The starting design is a 119-residue nanobody (VHH) modelled against a peptidase A2 domain-containing protein from Vulcanisaeta, of which the sequence shown may be a single domain.

Target sequence: MGEVWVRIRIGSLDGSIVKDVDALVDTGATDTAVPRDLAEELRLPMFYRDVAETAKGEVEYVASSALVEVEGRRKIVPVMVIGSLDKVLIGQTTLETLNLMVDPSTGRLVRKRKGALLY

Starting nanobody: QVQLQESGGGLVQAGGSLRLSCAASGSVGRVLWNGWYRQAPGKLRELVAAIALDGELTYADSVKGRFTISRDNAKNTVYLQMNSLKAEDTAVYYCNAIIQSGSEVNFYWGQGTQVTVSS

Computed backbone of the complex, before any changes:
Amino acid sequence: MGEVWVRIRIGSLDGSIVKDVDALVDTGATDTAVPRDLAEELRLPMFYRDVAETAKGEVEYVASSALVEVEGRRKIVPVMVIGSLDKVLIGQTTLETLNLMVDPSTGRLVRKRKGALLY
Amino acid sequence: QVQLQESGGGLVQAGGSLRLSCAASGSVGRVLWNGWYRQAPGKLRELVAAIALDGELTYADSVKGRFTISRDNAKNTVYLQMNSLKAEDTAVYYCNAIIQSGSEVNFYWGQGTQVTVSS
């Protein structure tokens, strides 16, 4: 499966600042990551600093949260603010919170079927 | 579920002081952020002061040196000490908390307390 890109709306927690951006879906990542410049534009609250393990080694990040809307579903989700990042990466936890998955046949985000296999 | 209750607002002359309190009750989980915001008539709500999980303090430029945020974790209470008050500090003051419970992050507001500074 090639890269999966999705148009999202991302914003401040009270919704007063929002932006439409293209985000790369990264189901191999647990948490959604946002560039520092974008986090500052959105005035996201900076909770604490930590390090995360990546394939390229450790990376410093600031734990934060953002309002994220994808496919008409909107939730406040945890995000990692990463200074070296130049795009939003949508992590698996955000997909699960929004009840979304990647459709392998189209490469698009779709809503998960809920409890439909009772047959 | 968390409830926030502000107290300590009122009428005060310019140059005077007030101390606002924000008590949290209910199932208080991991507090990522405590903030004081204010909203004057016809203006957007703005951040006044905040204390993050790691103890980092944030102040709006307009209140630096005059206001102090503090937290008493034993009482689940956040304070805003407001000194050298000016007429432009007149607003409704709201406390908030950003709290993590498991994988969920929730944003709670108090109902607000009026601060009126007379010249």

Numbering runs sequentially along each chain rather than by an antibody scheme. All structures and binding outcomes here are predictions, with no measured affinity behind them.

The nanobody sits on a patch of strands and loops, and all three of its CDRs meet the target's Phe47, a strand residue. In CDR1, Leu32 and Trp33 lie against this ring, with Trp33 also reaching the target's Pro45. In CDR2, Ala52 touches Phe47, while Leu53 and Asp54 form backbone-to-backbone hydrogen bonds with it and rest against the target's Tyr48. In CDR3, Ile98 contacts the target's Leu13, Pro45 and Phe47, and Phe107 contacts Leu13. Each round mutates the best design so far, called the parent sequence, and is judged against it.

The first round evaluates p.Arg30Asn, and the result is predicted to be a far looser binder than the parent sequence. Arg30, in CDR1, only grazes the target's Tyr48, yet with the shorter, neutral asparagine the nanobody cannot be placed reliably. So slight a contact does not explain so large a loss.

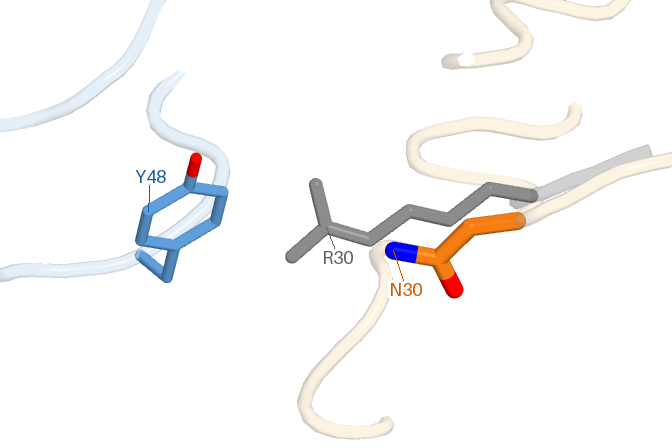
The p.Arg30Asn site beside the target's Tyr48, with the old side chain in gray, the new one in orange and target residues in blue. The close-ups each come from a single predicted structure, whose polar contacts are dashed; only those that persist from model to model count as bonds in the text.

With p.Ala52Phe + p.Ile98Met + p.Phe107Trp introduced, predicted affinity falls sharply. The original residues contact the target's Phe47, Pro45 and Leu13 between them, whereas the variant has no dependable binding mode. Each replacement is bulkier or longer, so crowding is plausible, but no single mutation can be blamed.

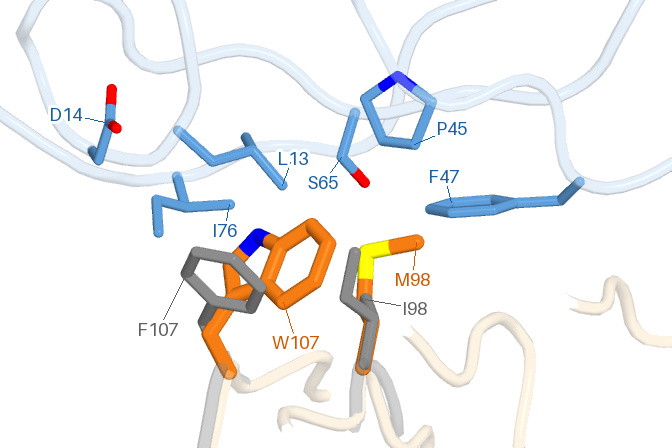
The p.Phe107Trp and p.Ile98Met mutations, laid onto the earlier design's pose, near the target's Leu13, Pro45 and Phe47.

With p.Trp33Val in place, the nanobody is expected to bind much worse. The broad indole in CDR1 spans the target's Pro45 and Phe47, and with valine no convincing complex emerges. Aromatic faces pair well with both proline and phenyl rings, and a small branched side chain probably cannot cover the same surface.

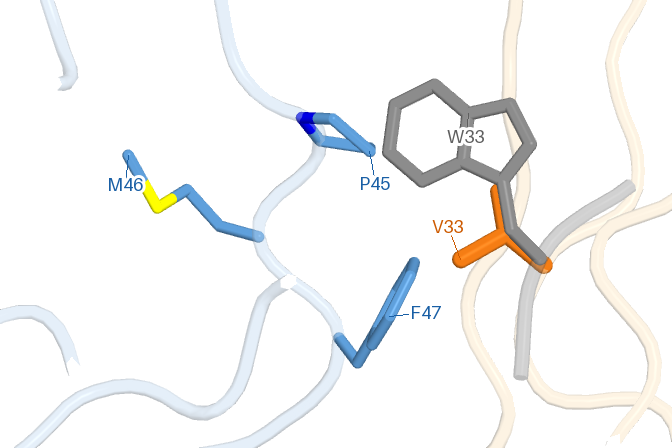
The p.Trp33Val mutation, laid onto the earlier design's pose, by the target's Pro45, Met46 and Phe47.

The p.Phe107Leu variant outperforms the parent sequence in predicted binding. This CDR3 position keeps its contact with the target's Leu13 and now also touches the adjacent Asp14. Leucine may settle against this loop more easily than a rigid ring while remaining hydrophobic. The mutation is carried forward.

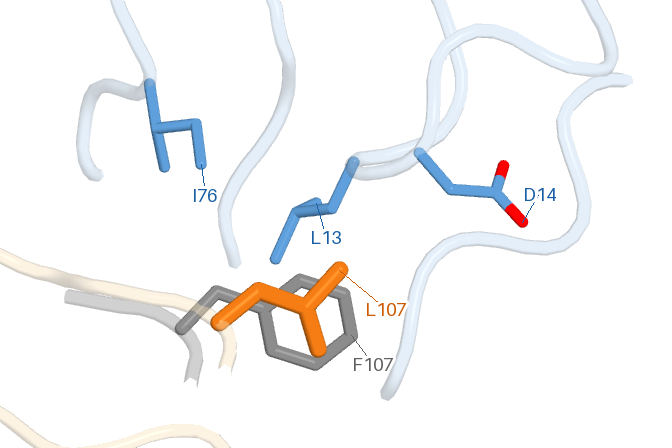
The p.Phe107Leu site with the target's Leu13, Asp14 and Ile76.

Next comes p.Val105Pro, which is modelled as about as tight a binder as the parent sequence. Val105, in CDR3, rests on the target's Ile76, whereas proline meets Val77 and Pro78 further along the same strand. One small nonpolar contact appears to be traded for a comparable one, and valine is retained.

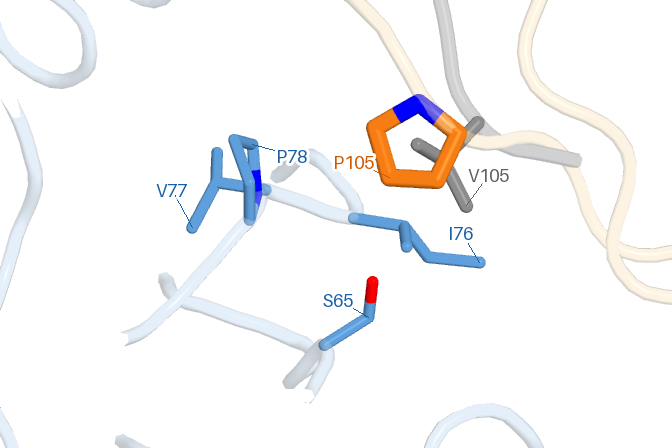
The p.Val105Pro site with the target's Ile76, Val77 and Pro78.

On introducing p.Ala52Ile + p.Ile98Met + p.Val105His, computed affinity drops steeply. The parent residues touch the target's Phe47, Leu13, Pro45 and Ile76, but the variant's placement is uncertain. As in the earlier triple mutant, a larger residue at position 52 accompanies Met98, so their effects remain entangled, here with that of a polar histidine as well.

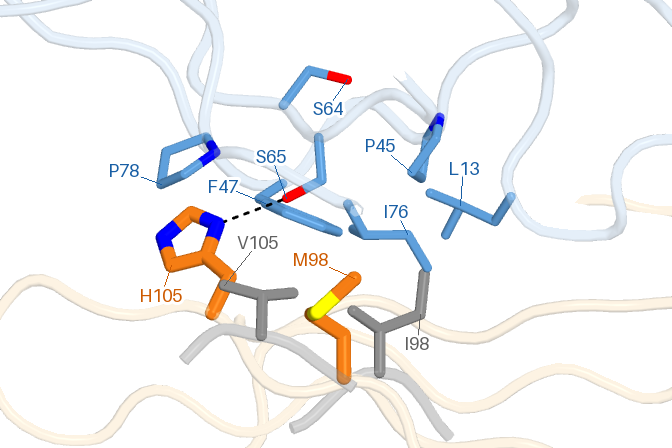
The p.Ile98Met and p.Val105His sites with the target's Leu13, Pro45, Phe47, Ile76 and Pro78.

Carrying p.Val105Ile, the nanobody is predicted to bind better. Isoleucine preserves valine's contact with the target's Ile76 and extends to Ser65 and Pro78. Its extra carbon seems to let it cover more of the strand surface, without giving up Ile76 as proline does. Ile105 joins Leu107 in the parent sequence.

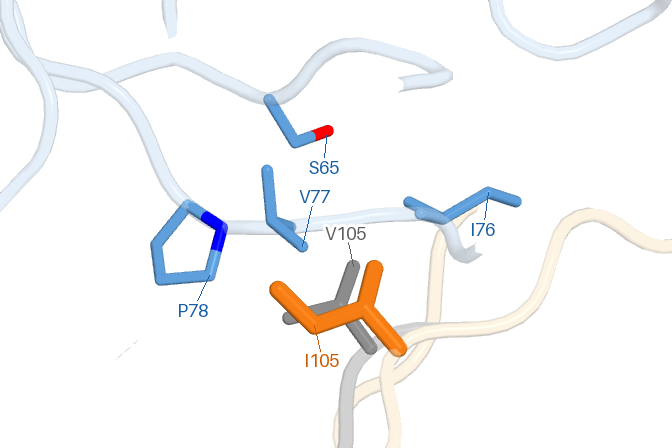
The p.Val105Ile site with the target's Ser65, Ile76, Val77 and Pro78.

The p.Ile105Ala variant falls far short of the parent sequence in modelled binding. A lone methyl group replaces the side chain that bridges the target's Ser65, Ile76 and Pro78, and the complex is no longer well defined. Together with the valine, proline and isoleucine results, this suggests that the position needs enough nonpolar bulk to reach the strands.

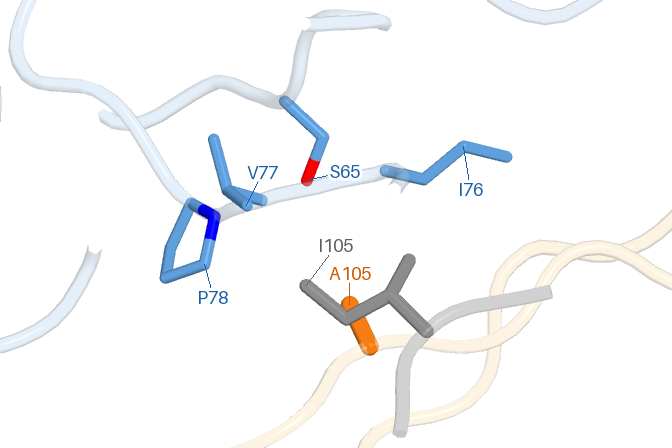
The p.Ile105Ala site with the target's Ser65, Ile76, Val77 and Pro78.

The following round tests p.Asn106Glu, giving a binder predicted to be roughly as tight as the parent sequence. Asn106, in CDR3, merely brushes the target's Ile76, and glutamate makes no lasting contact with the target. The position appears peripheral enough to tolerate a charge, and asparagine stays.

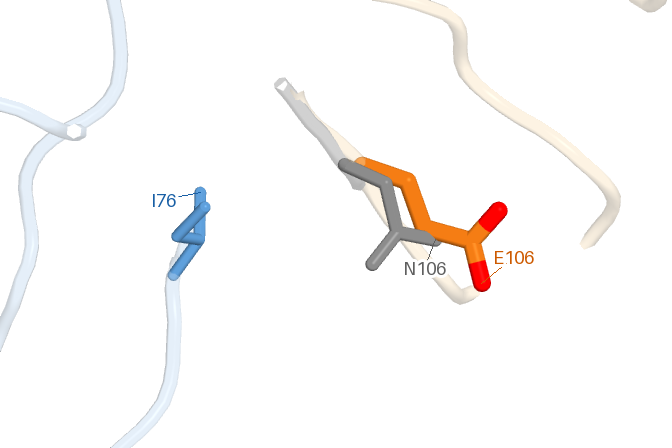
The p.Asn106Glu site near the target's Ile76.

With p.Ile98Leu introduced, expected affinity falls markedly. Leucine still touches the target's Leu13 and Phe47, but exchanges Pro45 for Ile76. Since the two residues are isomers, shape is the likely cause: moving the branch one carbon away from the backbone may suit this hydrophobic junction poorly.

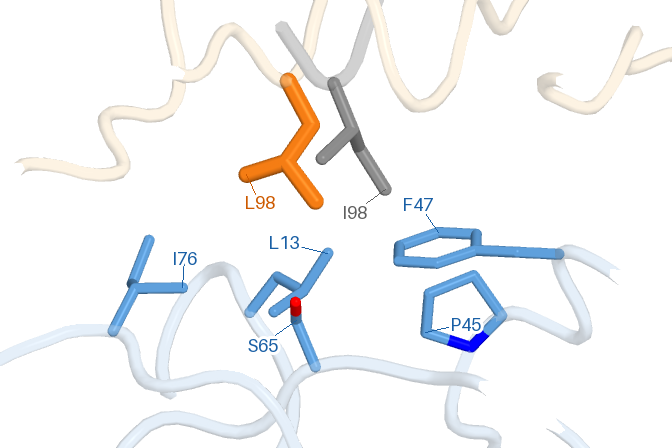
The p.Ile98Leu site with the target's Leu13, Pro45, Phe47 and Ile76.

With p.Leu32Ala in place, the computed binding is much worse. Alanine still touches the target's Phe47, as leucine does, so the partner is unchanged. A methyl group presumably buries far less of the ring, a reminder that keeping a contact need not preserve its value.

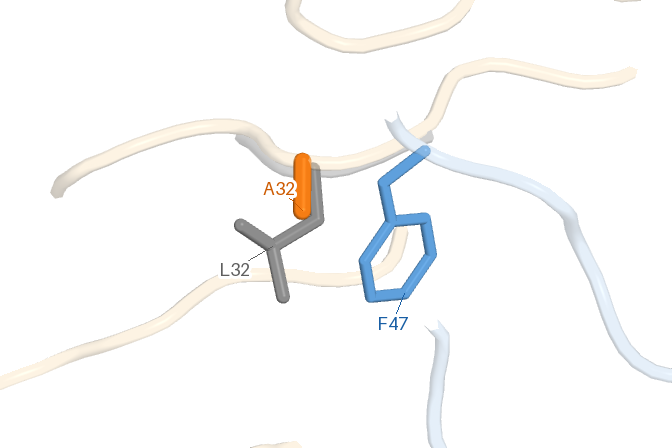
The p.Leu32Ala site beside the target's Phe47.

The p.Leu107Ile variant underperforms the parent sequence in predicted binding. Isoleucine holds on to the target's Leu13 but loses Asp14, leaving the same single partner that phenylalanine has. Leucine's more distant branch may be what lets it fit along this loop.

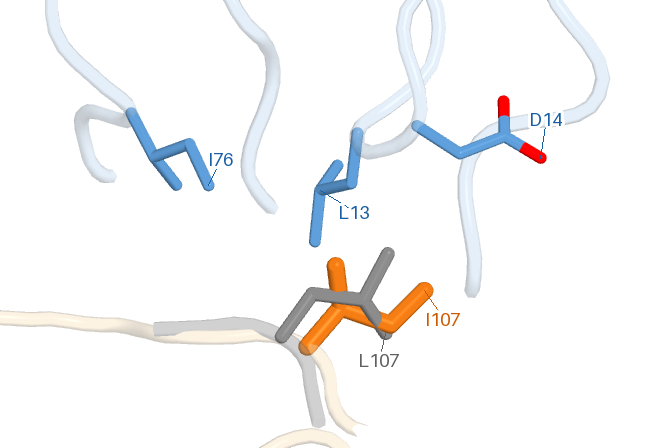
The p.Leu107Ile site with the target's Leu13, Asp14 and Ile76.

Under evaluation next is p.Trp33Ile, and the product is modelled as a far looser binder. Isoleucine keeps the target's Phe47 but no longer reaches Pro45, and a new contact between the nanobody's Glu56 and the target's Met46 does not compensate. As with valine, an aliphatic side chain seems unable to replace the wide indole.

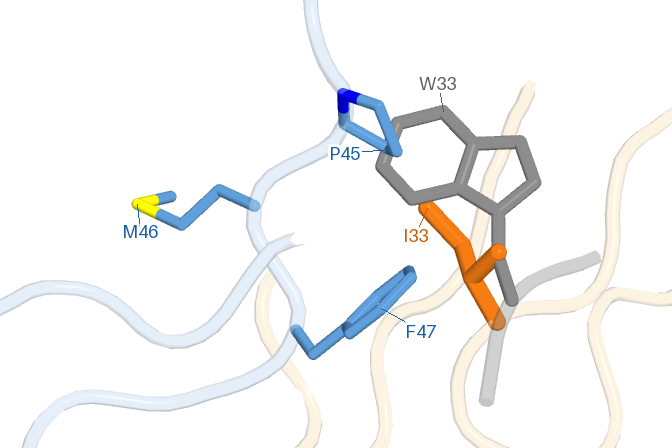
The p.Trp33Ile site with the target's Pro45, Met46 and Phe47.

Once p.Asp54Glu is introduced, predicted affinity declines. This CDR2 residue still lies against the target's Tyr48, but its backbone hydrogen bond to Phe47 disappears. Because the charge is unchanged, the longer side chain may be altering how the loop sits against the strand.

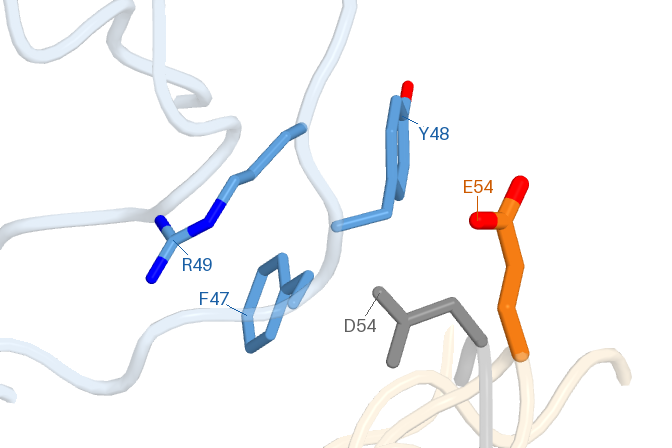
The p.Asp54Glu site with the target's Phe47, Tyr48 and Arg49.

Bearing p.Leu32Trp, the nanobody is expected to bind far worse. Leucine's contact with the target's Phe47 gives way to a complex with no trustworthy orientation. Tryptophan is probably too large where alanine is too small, which points to a space of intermediate size beside the ring.

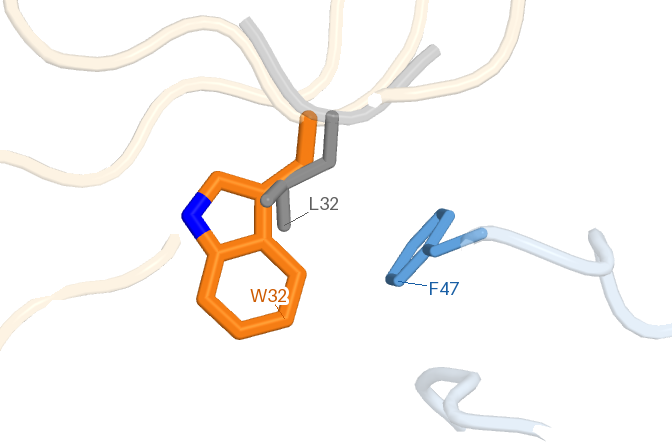
The p.Leu32Trp site beside the target's Phe47.

The p.Asp54Ile + p.Ile98Leu + p.Asn106Met variant lags far behind the parent sequence in computed binding. It has no reliable placement, so the parent residues' contacts with the target's Phe47, Tyr48, Leu13, Pro45 and Ile76 cannot be followed. Leu98 is strongly unfavorable alone and could account for the result, leaving the other two mutations unresolved.

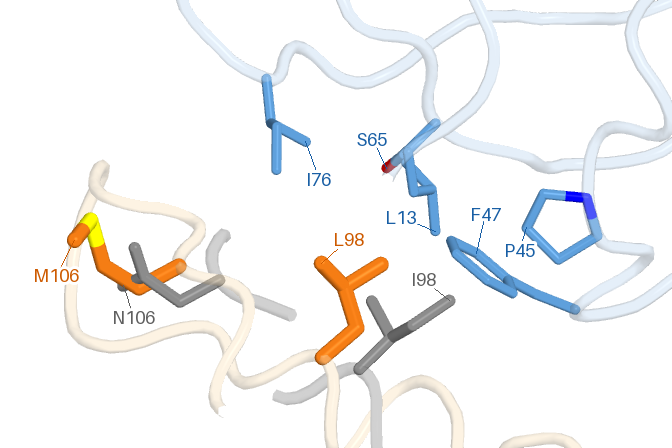
The p.Ile98Leu and p.Asn106Met sites with the target's Leu13, Pro45, Phe47 and Ile76.

Another round examines p.Leu107Arg, which yields a much looser binder in the prediction. Arginine touches the target's Leu13 but loses Asp14, forming no salt bridge despite their opposite charges, and the nanobody shifts on the target. A long, charged side chain appears ill suited to this nonpolar contact.

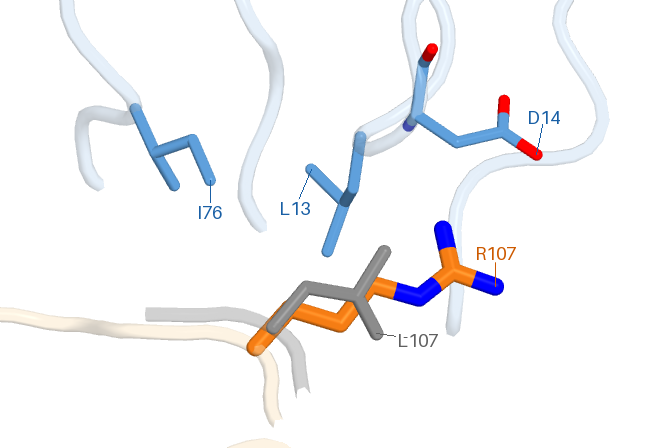
The p.Leu107Arg site with the target's Leu13, Asp14 and Ile76.

With p.Leu57Thr + p.Ile98Val + p.Glu104Asp introduced, predicted affinity rises. Position 57, in CDR2, has no persistent target contact before or after. Val98 keeps the target's Leu13 and Phe47 while releasing Pro45, and Asp104, in CDR3, maintains the salt bridge that glutamate makes with the target's Lys75. These contacts do not explain the gain, which cannot be assigned to any one mutation. They do suggest that losing Pro45 is not the whole problem with Leu98, and valine shares isoleucine's branching next to the backbone. All three mutations are carried forward.

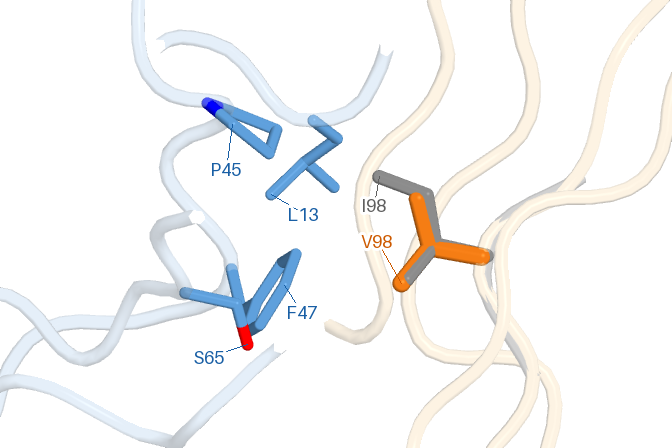
The p.Ile98Val site with the target's Leu13, Pro45, Phe47 and Ser65.

With p.Leu32Val + p.Ile105Tyr + p.Leu107Glu in place, the nanobody is predicted to bind much worse. On the target, Val32 adds Tyr48 to Phe47, Tyr105 keeps Ser65 and Pro78 but trades Ile76 for Phe47, and Glu107 retains only Leu13. The nanobody's Glu56 gains a salt bridge with the target's Arg49, but its Asp54, Val98 and Asp104 lose hold of the target's Tyr48, Leu13 and Lys75, respectively. The new contacts apparently fail to offset this wider disruption, whose source is not isolated.

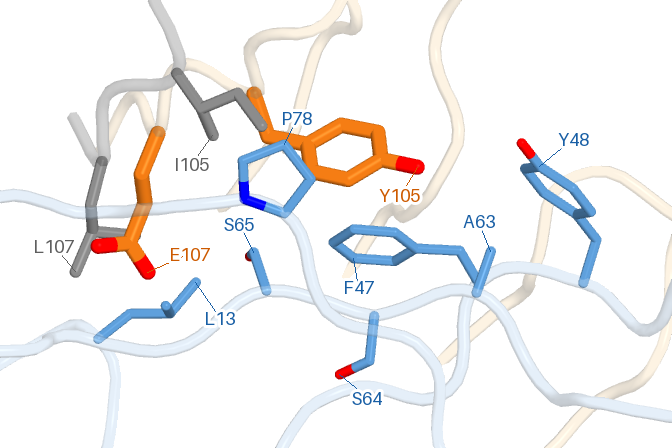
The p.Ile105Tyr and p.Leu107Glu sites with the target's Leu13, Phe47, Ser65 and Pro78.

The best design overall is therefore the starting nanobody with p.Leu57Thr + p.Ile98Val + p.Glu104Asp + p.Val105Ile + p.Phe107Leu. It is predicted to bind far better than the start, with a confidently modelled interface.

Final nanobody: QVQLQESGGGLVQAGGSLRLSCAASGSVGRVLWNGWYRQAPGKLRELVAAIALDGETTYADSVKGRFTISRDNAKNTVYLQMNSLKAEDTAVYYCNAVIQSGSDINLYWGQGTQVTVSS

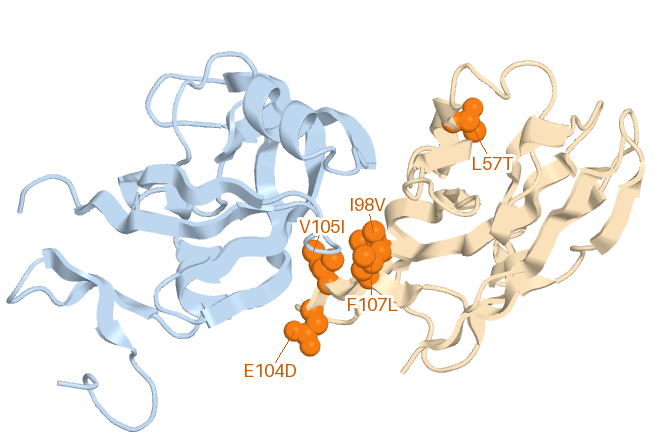
The whole final complex, with the target in pale blue, the nanobody in pale orange and side chains that differ from the start as orange spheres.

For this target, the predictions favor a closely fitted hydrophobic surround for its Phe47, supplied by the nanobody's positions 32, 33, 52 and 98. Position 32 does best with the medium-sized leucine, and position 33 with tryptophan, which in the final design covers the target's Pro45, Met46 and Phe47. Position 98 suits beta-branched isoleucine or valine, and position 52 remains alanine, although larger residues there are tested only in combination. The nanobody's Leu53 and Asp54 lie against the target's Tyr48. Aspartate is preferred to glutamate at 54, though the starting backbone hydrogen bonds are not evident in the final complex.

Along CDR3, the predictions favor isoleucine at 105 across the target's Ser65, Ile76 and Pro78, and leucine at 107 against its Leu13 and Asp14. An acidic residue at 104 pairs with the target's Lys75, while position 106 tolerates asparagine or glutamate. The changes they discourage are shrinking the nanobody's side chains at 33 or 105, placing alanine or tryptophan at 32, using leucine at 98, putting isoleucine or arginine at 107, and exchanging Arg30 for asparagine, however marginal that arginine's contact appears.